Scientist: The target is a lysozyme inhibitor LprI family protein from Pseudoalteromonas: MKLLPLLLILFTLDVNASCNDSVDQIGYRICIAQKAEATQKAVEKEQARLLNKIKSWEQEPEFRNETIKLFEKAVKSFESYKQHQCDYEWSAAAGGNGGSSMAASCMIKLNSQYLDFLKTQLGWYESY

The starting design is a 75-residue minibinder: MKEIVELYLKVDPNTADGKIAKRVLRAIQRNAKTIQRLEENGVKSEDEERELQLAQAEFSFLSGYMERAGLIELQ

Co-folded model of the target and the binder:
């Protein structure tokens, strides 16, 4: 059986893979739900990485500590905005097809955009 | 399964936020019941295997979605 090599390959979802290439509705819904979680984990990992960079930043302790507090506040604000936006997009599709897939798609989009912001901000603490 | 079935809304159920939370919570509960049924009875077909995979994926996403928003407490 071809199970062993195919299982290893299929078990890892690529966060860049398109769910629009799924062959049916069930496969699409699985892909979207899994990708939403994958992008959320990527956001959390990069947020932790950025926080560690700020904590190691060679700066006056008072200003470094202030920056940490503001970063943590920005993190909470993004999570709140994301939740409200995706609730809105789910509601706009209510009575229609796959409301949970709409919320998942919303999460993928917002997490992916946010990852770009985090990568830019990592560069701030890696320069000079 | 009791932590899934005993989830609590943190919002007034008669508000717009509460109606959204109940809709999402019902989706979580439907997926949890599907998982429980298929795990207790055993998966007997490829269609049931796919049904289980879908329910697991959506349950995981939706549970994190609601818990992160603070609209459900898992305790």
């Amino acid at each position: 059986m071809k199970l062993l090599p195919l299982l290893l390959i299929l078990f890892t979802l690529d966060v860049n893979a398109s769910c629009n290439d799924s062959v049916d509705q069930i496969g699409y819904r699985i892909c979207i739900a899994q990708k939403a979680e994958a992008t959320q984990k990527a956001v959390e990992k990069e947020q932790a990485r950025l926080l560690n960079k700020i904590k190691s930043w060679e700066q006056e302790p008072e200003f470094r500590n202030e920056t940490i507090k503001l970063f943590e506040k920005a993190v909470k604000s993004f999570e709140s905005y994301k939740q409200h936006q995706c609730d809105y997009e789910w509601s706009a599709a209510a009575g229609g097809n796959g409301g949970s897939s709409m919320a998942a798609s919303c999460m993928i989009k917002l997490n992916s955009q946010y990852l770009d912001f985090l990568k830019t901000q990592l560069g701030w603490y890696e320069s000079y | 399964m009791k932590e899934i079935v005993e989830l609590y809304l943190k919002v007034d159920p008669n508000t717009a936020d509460g109606k959204i939370a109940k809709r999402v919570l019902r989706a979580i509960q439907r997926n949890a019941k599907t998982i429980q049924r298929l795990e207790e009875n055993g998966v007997k077909s490829e269609d049931e295997e796919r049904e289980l995979q879908l329910a697991q994926a959506e349950f995981s996403f939706l549970s994190g979605y609601m818990e992160r928003a603070g609209l459900i407490e898992l305790q």

Where do they meet?

Colleague: On a mostly helical face of the target. The binder's third helix covers a hydrophobic stretch including I26, I30, A33 and M107, bordered by charged residues, while its second helix leans on the target's W90. All structures and outcomes here are computed, with nothing measured.

Scientist: Substitutions are always in the binder, and the partners we name are the target's unless stated otherwise. With the start as the baseline, take F61L, Y65K and R68V in helix three. F61 lies against A33, A36, A103, A104 and M107. Y65 contacts Q83, C86, A103 and M107 and hydrogen-bonds to D87. R68 rests on Q40.

Colleague: That design is predicted to bind much more weakly. L61 loses A103, and V68 leaves Q40. K65 forms a salt bridge with D87 but gives up C86, A103 and M107, so charge pairing probably cannot replace the aromatic packing.

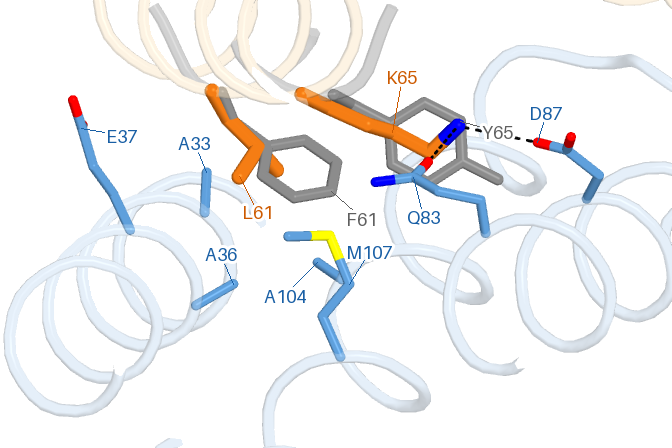
F61L and Y65K near A33, D87 and M107, with old side chains gray, new ones orange and target residues blue. Here and below, any dashes link polar atoms that lie close in one sampled model; the text follows the consensus of the predictions, so the two can differ.

Scientist: What about L54F with L62Y? L54 nestles against I26, R29 and I30, and L62 against W90 and S100.

Colleague: The calculation strongly disfavors them and finds no reliable placement for the binder. Two rings may be too bulky where the leucines fit.

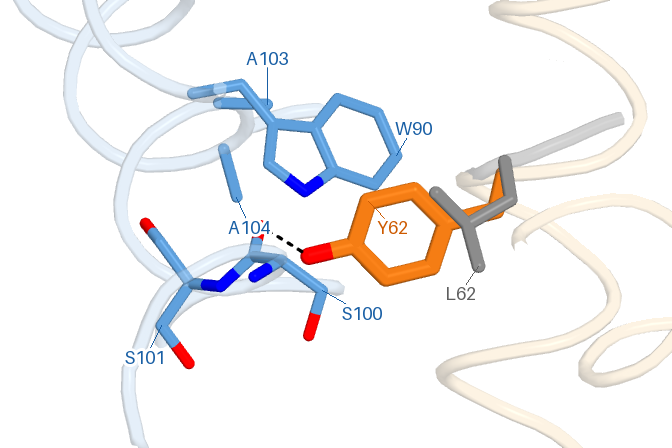
L62Y beside W90 and S100.

Scientist: Consider V24M, R50K and A57L. V24 touches W90, R50 pairs with D24 and contacts I26, and A57 meets I30.

Colleague: They are predicted to weaken binding. M24 adds D87 and L57 adds Q34, but the shorter K50 loses the salt bridge, and the binder's S60 loses its hydrogen bond to E37. Those losses may outweigh the added packing.

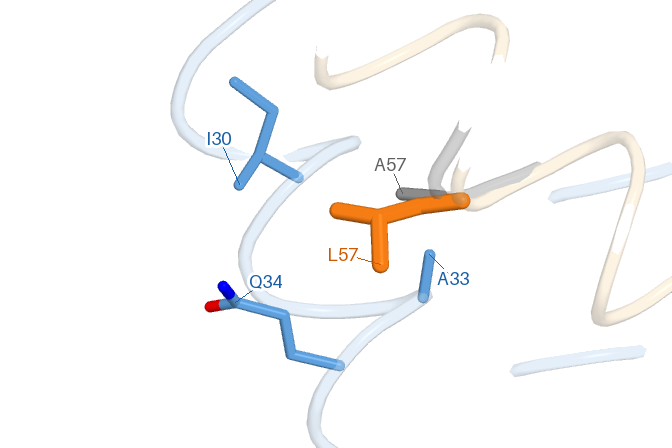
A57L with I30, A33 and Q34.

Scientist: And Q53N with A69Q? Q53 only grazes I30, while A69 sits against Q83.

Colleague: Predicted binding is about unchanged. N53 stays peripheral, and Q69 hydrogen-bonds to Q83, perhaps gaining little because water competes for such bonds.

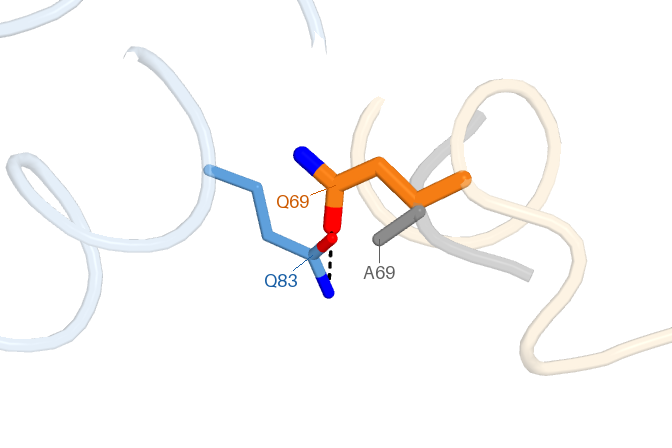
A69Q next to Q83.

Scientist: E58 forms a salt bridge with R29, and F61 covers the alanine patch. How do E58D and F61M fare?

Colleague: The calculation disfavors them heavily. D58 hardly reaches R29, and M61 retains only M107. Aspartate seems too short, and flexible methionine a poor stand-in for a broad ring.

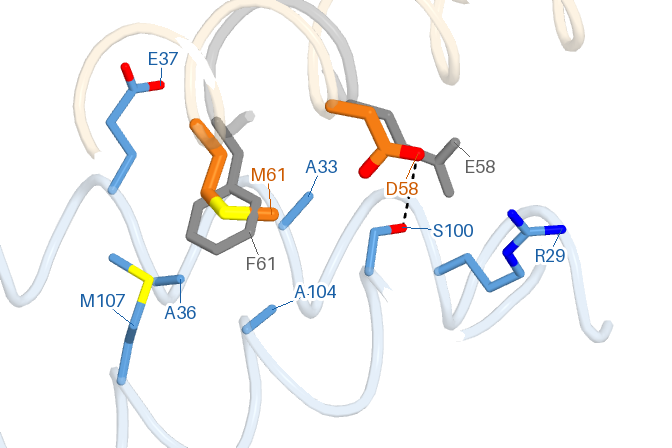
F61M and E58D among R29, A33, A36 and M107.

Scientist: Take I20L, L54F and A69D. I20, in helix two, touches D87; L54 sits by I26, R29 and I30, and A69 by Q83.

Colleague: Much weaker binding is predicted. L20 adds W90 and F54 keeps the leucine's partners, but D69 approaches D87. Repulsion between those acids is plausible, though phenylalanine could also fit poorly.

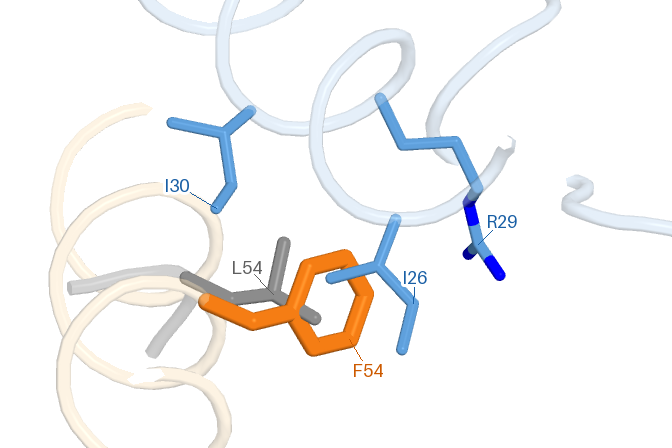
L54F against I26, R29 and I30.

Scientist: What of R23H, L54Q and R68E? R23 lies on W90, L54 on the I26 and I30 patch, and R68 on Q40.

Colleague: They are predicted to weaken binding sharply, leaving no dependable model of the complex. Glutamine may be too polar for the isoleucines, and E68 could repel E44 and E79.

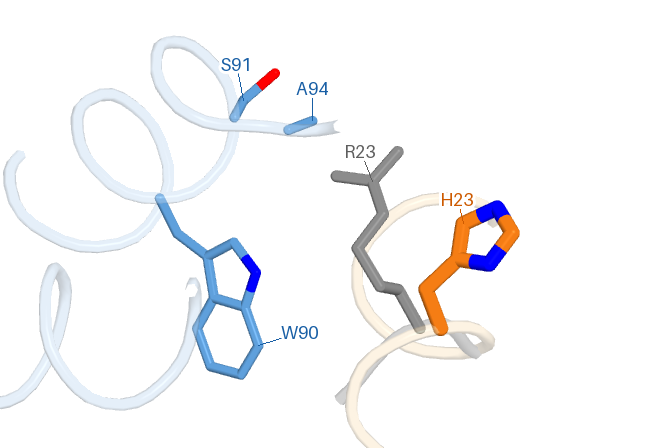
R23H near W90 and S91, laid onto the earlier design's pose.

Scientist: How about A57M, Y65T and A69T? The alanines touch I30 and Q83, respectively, and Y65 spans from D87 to M107.

Colleague: This design is strongly disfavored by the calculation, and its docking is uncertain. Threonine is probably too small to do the tyrosine's work, though its effect isn't isolated.

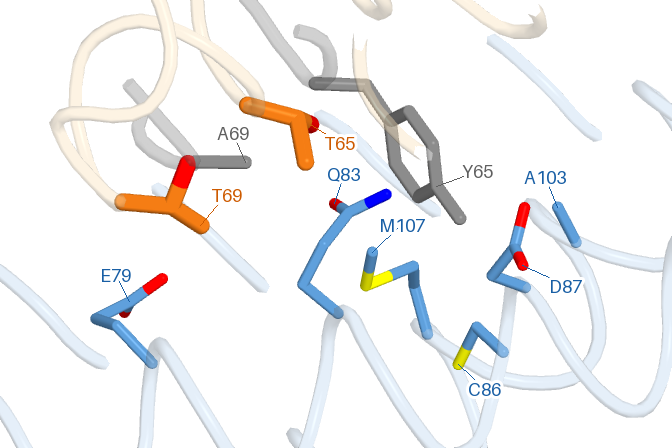
Y65T and A69T near Q83, D87 and M107.

Scientist: L54I and Y65F are more conservative. One reshapes the side chain against I26 and I30; the other removes the hydroxyl beside D87.

Colleague: The pair is predicted to bind far more weakly, with no trustworthy pose. Isoleucine branches closer to the backbone and may pack differently, while phenylalanine has no hydroxyl to offer D87.

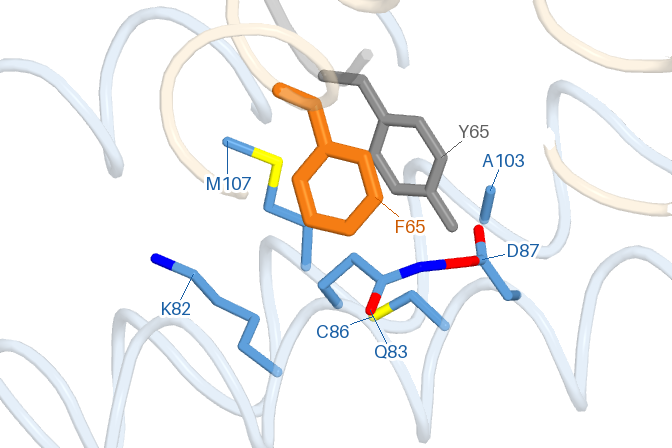
Y65F with C86, D87 and M107.

Scientist: Suppose Y65F comes with R68K instead, replacing the D87-bonded tyrosine and the arginine on Q40.

Colleague: The calculation strongly disfavors that too. F65 still contacts Q83, C86 and M107, but loses A103 and the bonds to D87. K68 gains a salt bridge with E44. The missing hydroxyl is the likely common cause, although neither design tests it alone.

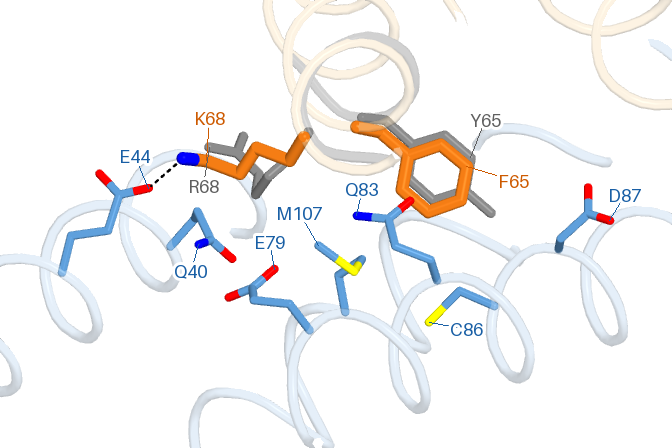
Y65F and R68K among Q40, E44, D87 and M107.

Scientist: What about E58W and S60H, replacing the salt bridge to R29 and the hydrogen bond to E37?

Colleague: The prediction barely moves. H60 scarcely meets E37, but W58 hydrogen-bonds to the backbone of R29 and spreads over R29, I32, A33, S100, S101 and A104. That broad contact may offset the lost polar links.

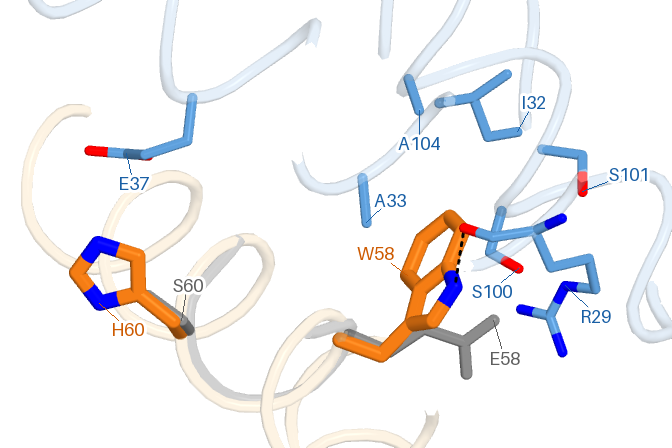
E58W and S60H with R29, A33, E37 and S100.

Scientist: Take R50Y, S60L and F61M. R50 pairs with D24, S60 bonds to E37, and F61 lies over the alanines and M107.

Colleague: Together they are predicted to weaken binding greatly. Y50 keeps only I26, L60 cannot bond to E37, and M61 holds just A104 and M107. Thinner central packing probably compounds the polar losses.

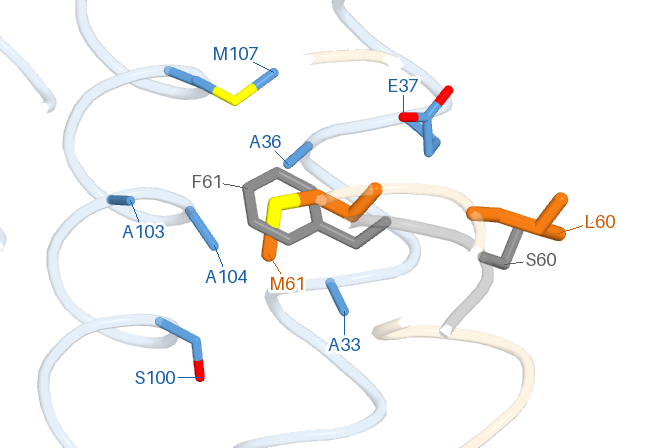
F61M and S60L near A33, E37, A104 and M107.

Scientist: And E58Q with L62S? E58 pairs with R29, while L62 touches W90 and S100.

Colleague: That design is predicted to bind more weakly. Q58 trades the salt bridge for a hydrogen bond to S100, and S62 hardly reaches either partner. Unlike tryptophan, glutamine seems to offer little compensating surface.

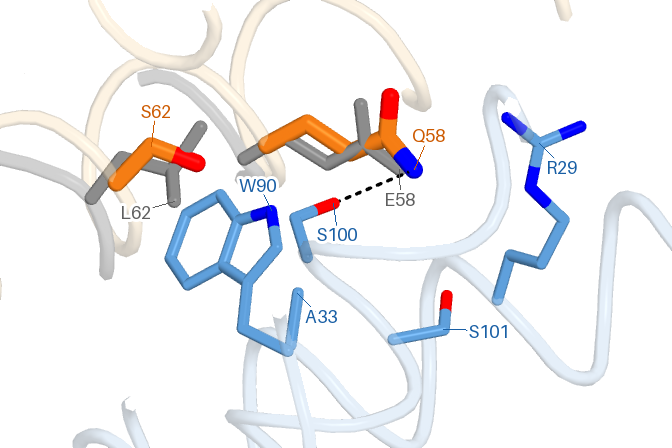
E58Q and L62S with R29, W90 and S100.

Scientist: Consider V5L in helix one, D17E in helix two and A69G. V5 and D17 make no lasting target contact; A69 touches Q83.

Colleague: These are predicted to strengthen binding, and all three enter the baseline. L5 and E17 remain off the interface, and G69 largely releases Q83. On W90, the binder's I20 gains contact as its R23 loses it. The contacts don't explain the improvement.

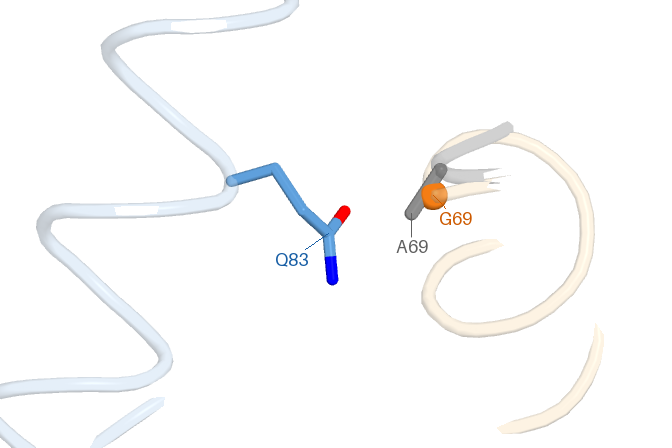
A69G beside Q83.

Scientist: From there, what do V24Q, E58R and R68A do? V24 meets W90, E58 pairs with R29, and R68 touches Q40.

Colleague: The calculation disfavors them by a wide margin and cannot settle on a pose. R58 would face another positive charge in R29, and Q24 may suit the tryptophan less than valine does.

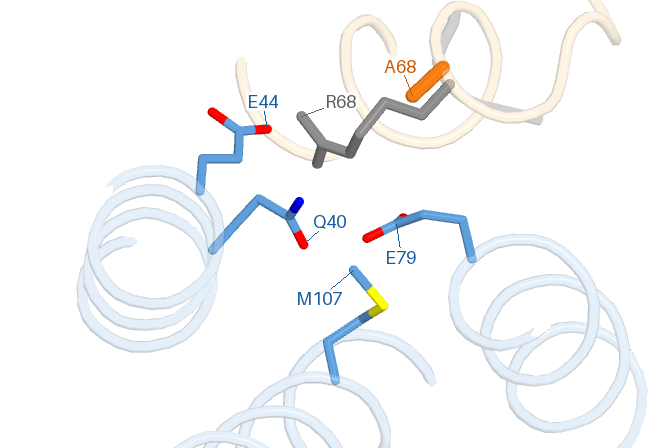
R68A near Q40, E44 and E79, laid onto the earlier design's pose.

Scientist: How about R23D, A27V and R68Y? R23 now only brushes W90, A27 rests on it, and R68 lies against Q40.

Colleague: Predicted binding stays about level, so the baseline stands. D23 and V27 contact W90, and Y68 adds M107 to Q40. The binder's R30 comes near the target's R29, and that repulsion may cancel any gain.

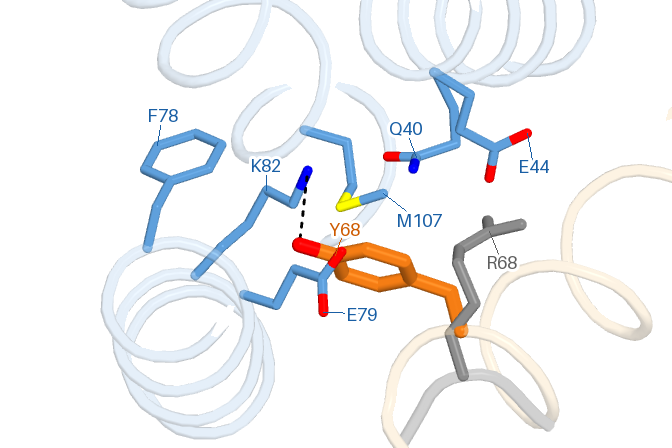
R68Y with Q40 and M107.

Scientist: And Q53E with G70V, both in helix three? Q53 skims I30, and G70 has no regular partner.

Colleague: This design is predicted to bind much more tightly and becomes the baseline. E53 settles against I30, while V70 stays off the target. The binder's Y65 backbone gains a hydrogen bond to Q83, and its E73 one to H84, although its A57 leaves I30 and its F61 leaves A103. Replacing flexible glycine may steady the helix end, but neither substitution can be credited alone.

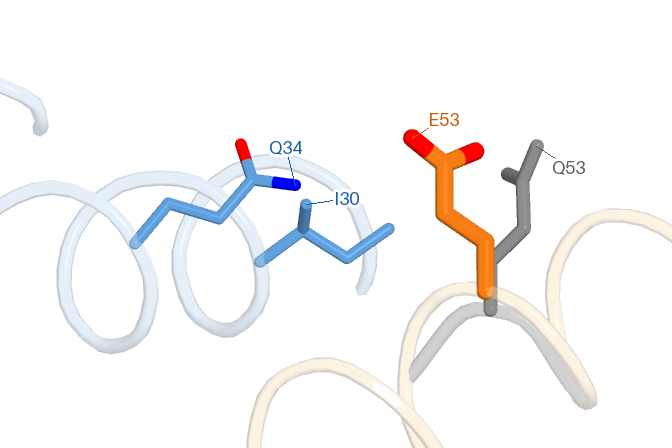
Q53E near I30 and Q34.

Scientist: Which design is best overall?

Colleague: That one, with a confidently modelled interface and far tighter predicted binding than the start. It carries V5L, D17E, Q53E, A69G and G70V: MKEILELYLKVDPNTAEGKIAKRVLRAIQRNAKTIQRLEENGVKSEDEERELELAQAEFSFLSGYMERGVLIELQ

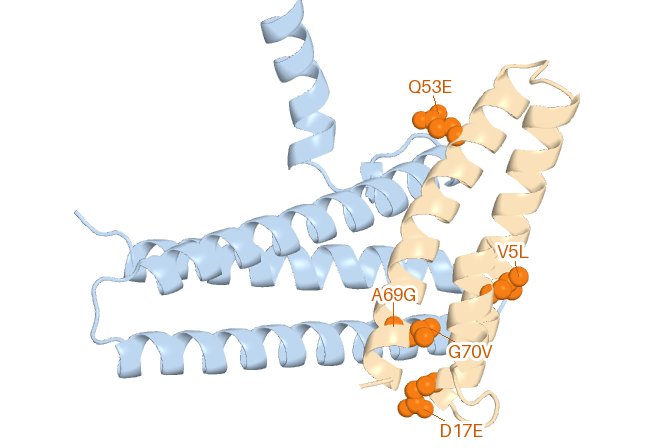
The final complex, with the target pale blue, the binder pale orange and side chains that differ from the start as orange spheres.

Scientist: So what does this target want from a binder?

Colleague: The predictions favor keeping the core of helix three: leucine at 54 against I26 and I30, phenylalanine at 61 over the alanines and M107, leucine at 62 beside W90, and tyrosine at 65 bonding to D87. They also favor helix two covering W90 with nonpolar side chains such as I20 and V24, and arginine at 50 reaching D24. Position 58 suits glutamate facing R29, though a broad tryptophan appears tolerated. With that core intact, the predicted gains come from the margins of the site and beyond.

Since the substitutions come in groups, these preferences are inferences. The calculation argues against shrinking the aromatics, dropping the tyrosine hydroxyl, replacing the core leucines, and placing an acid beside D87 or an arginine at 58 opposite R29.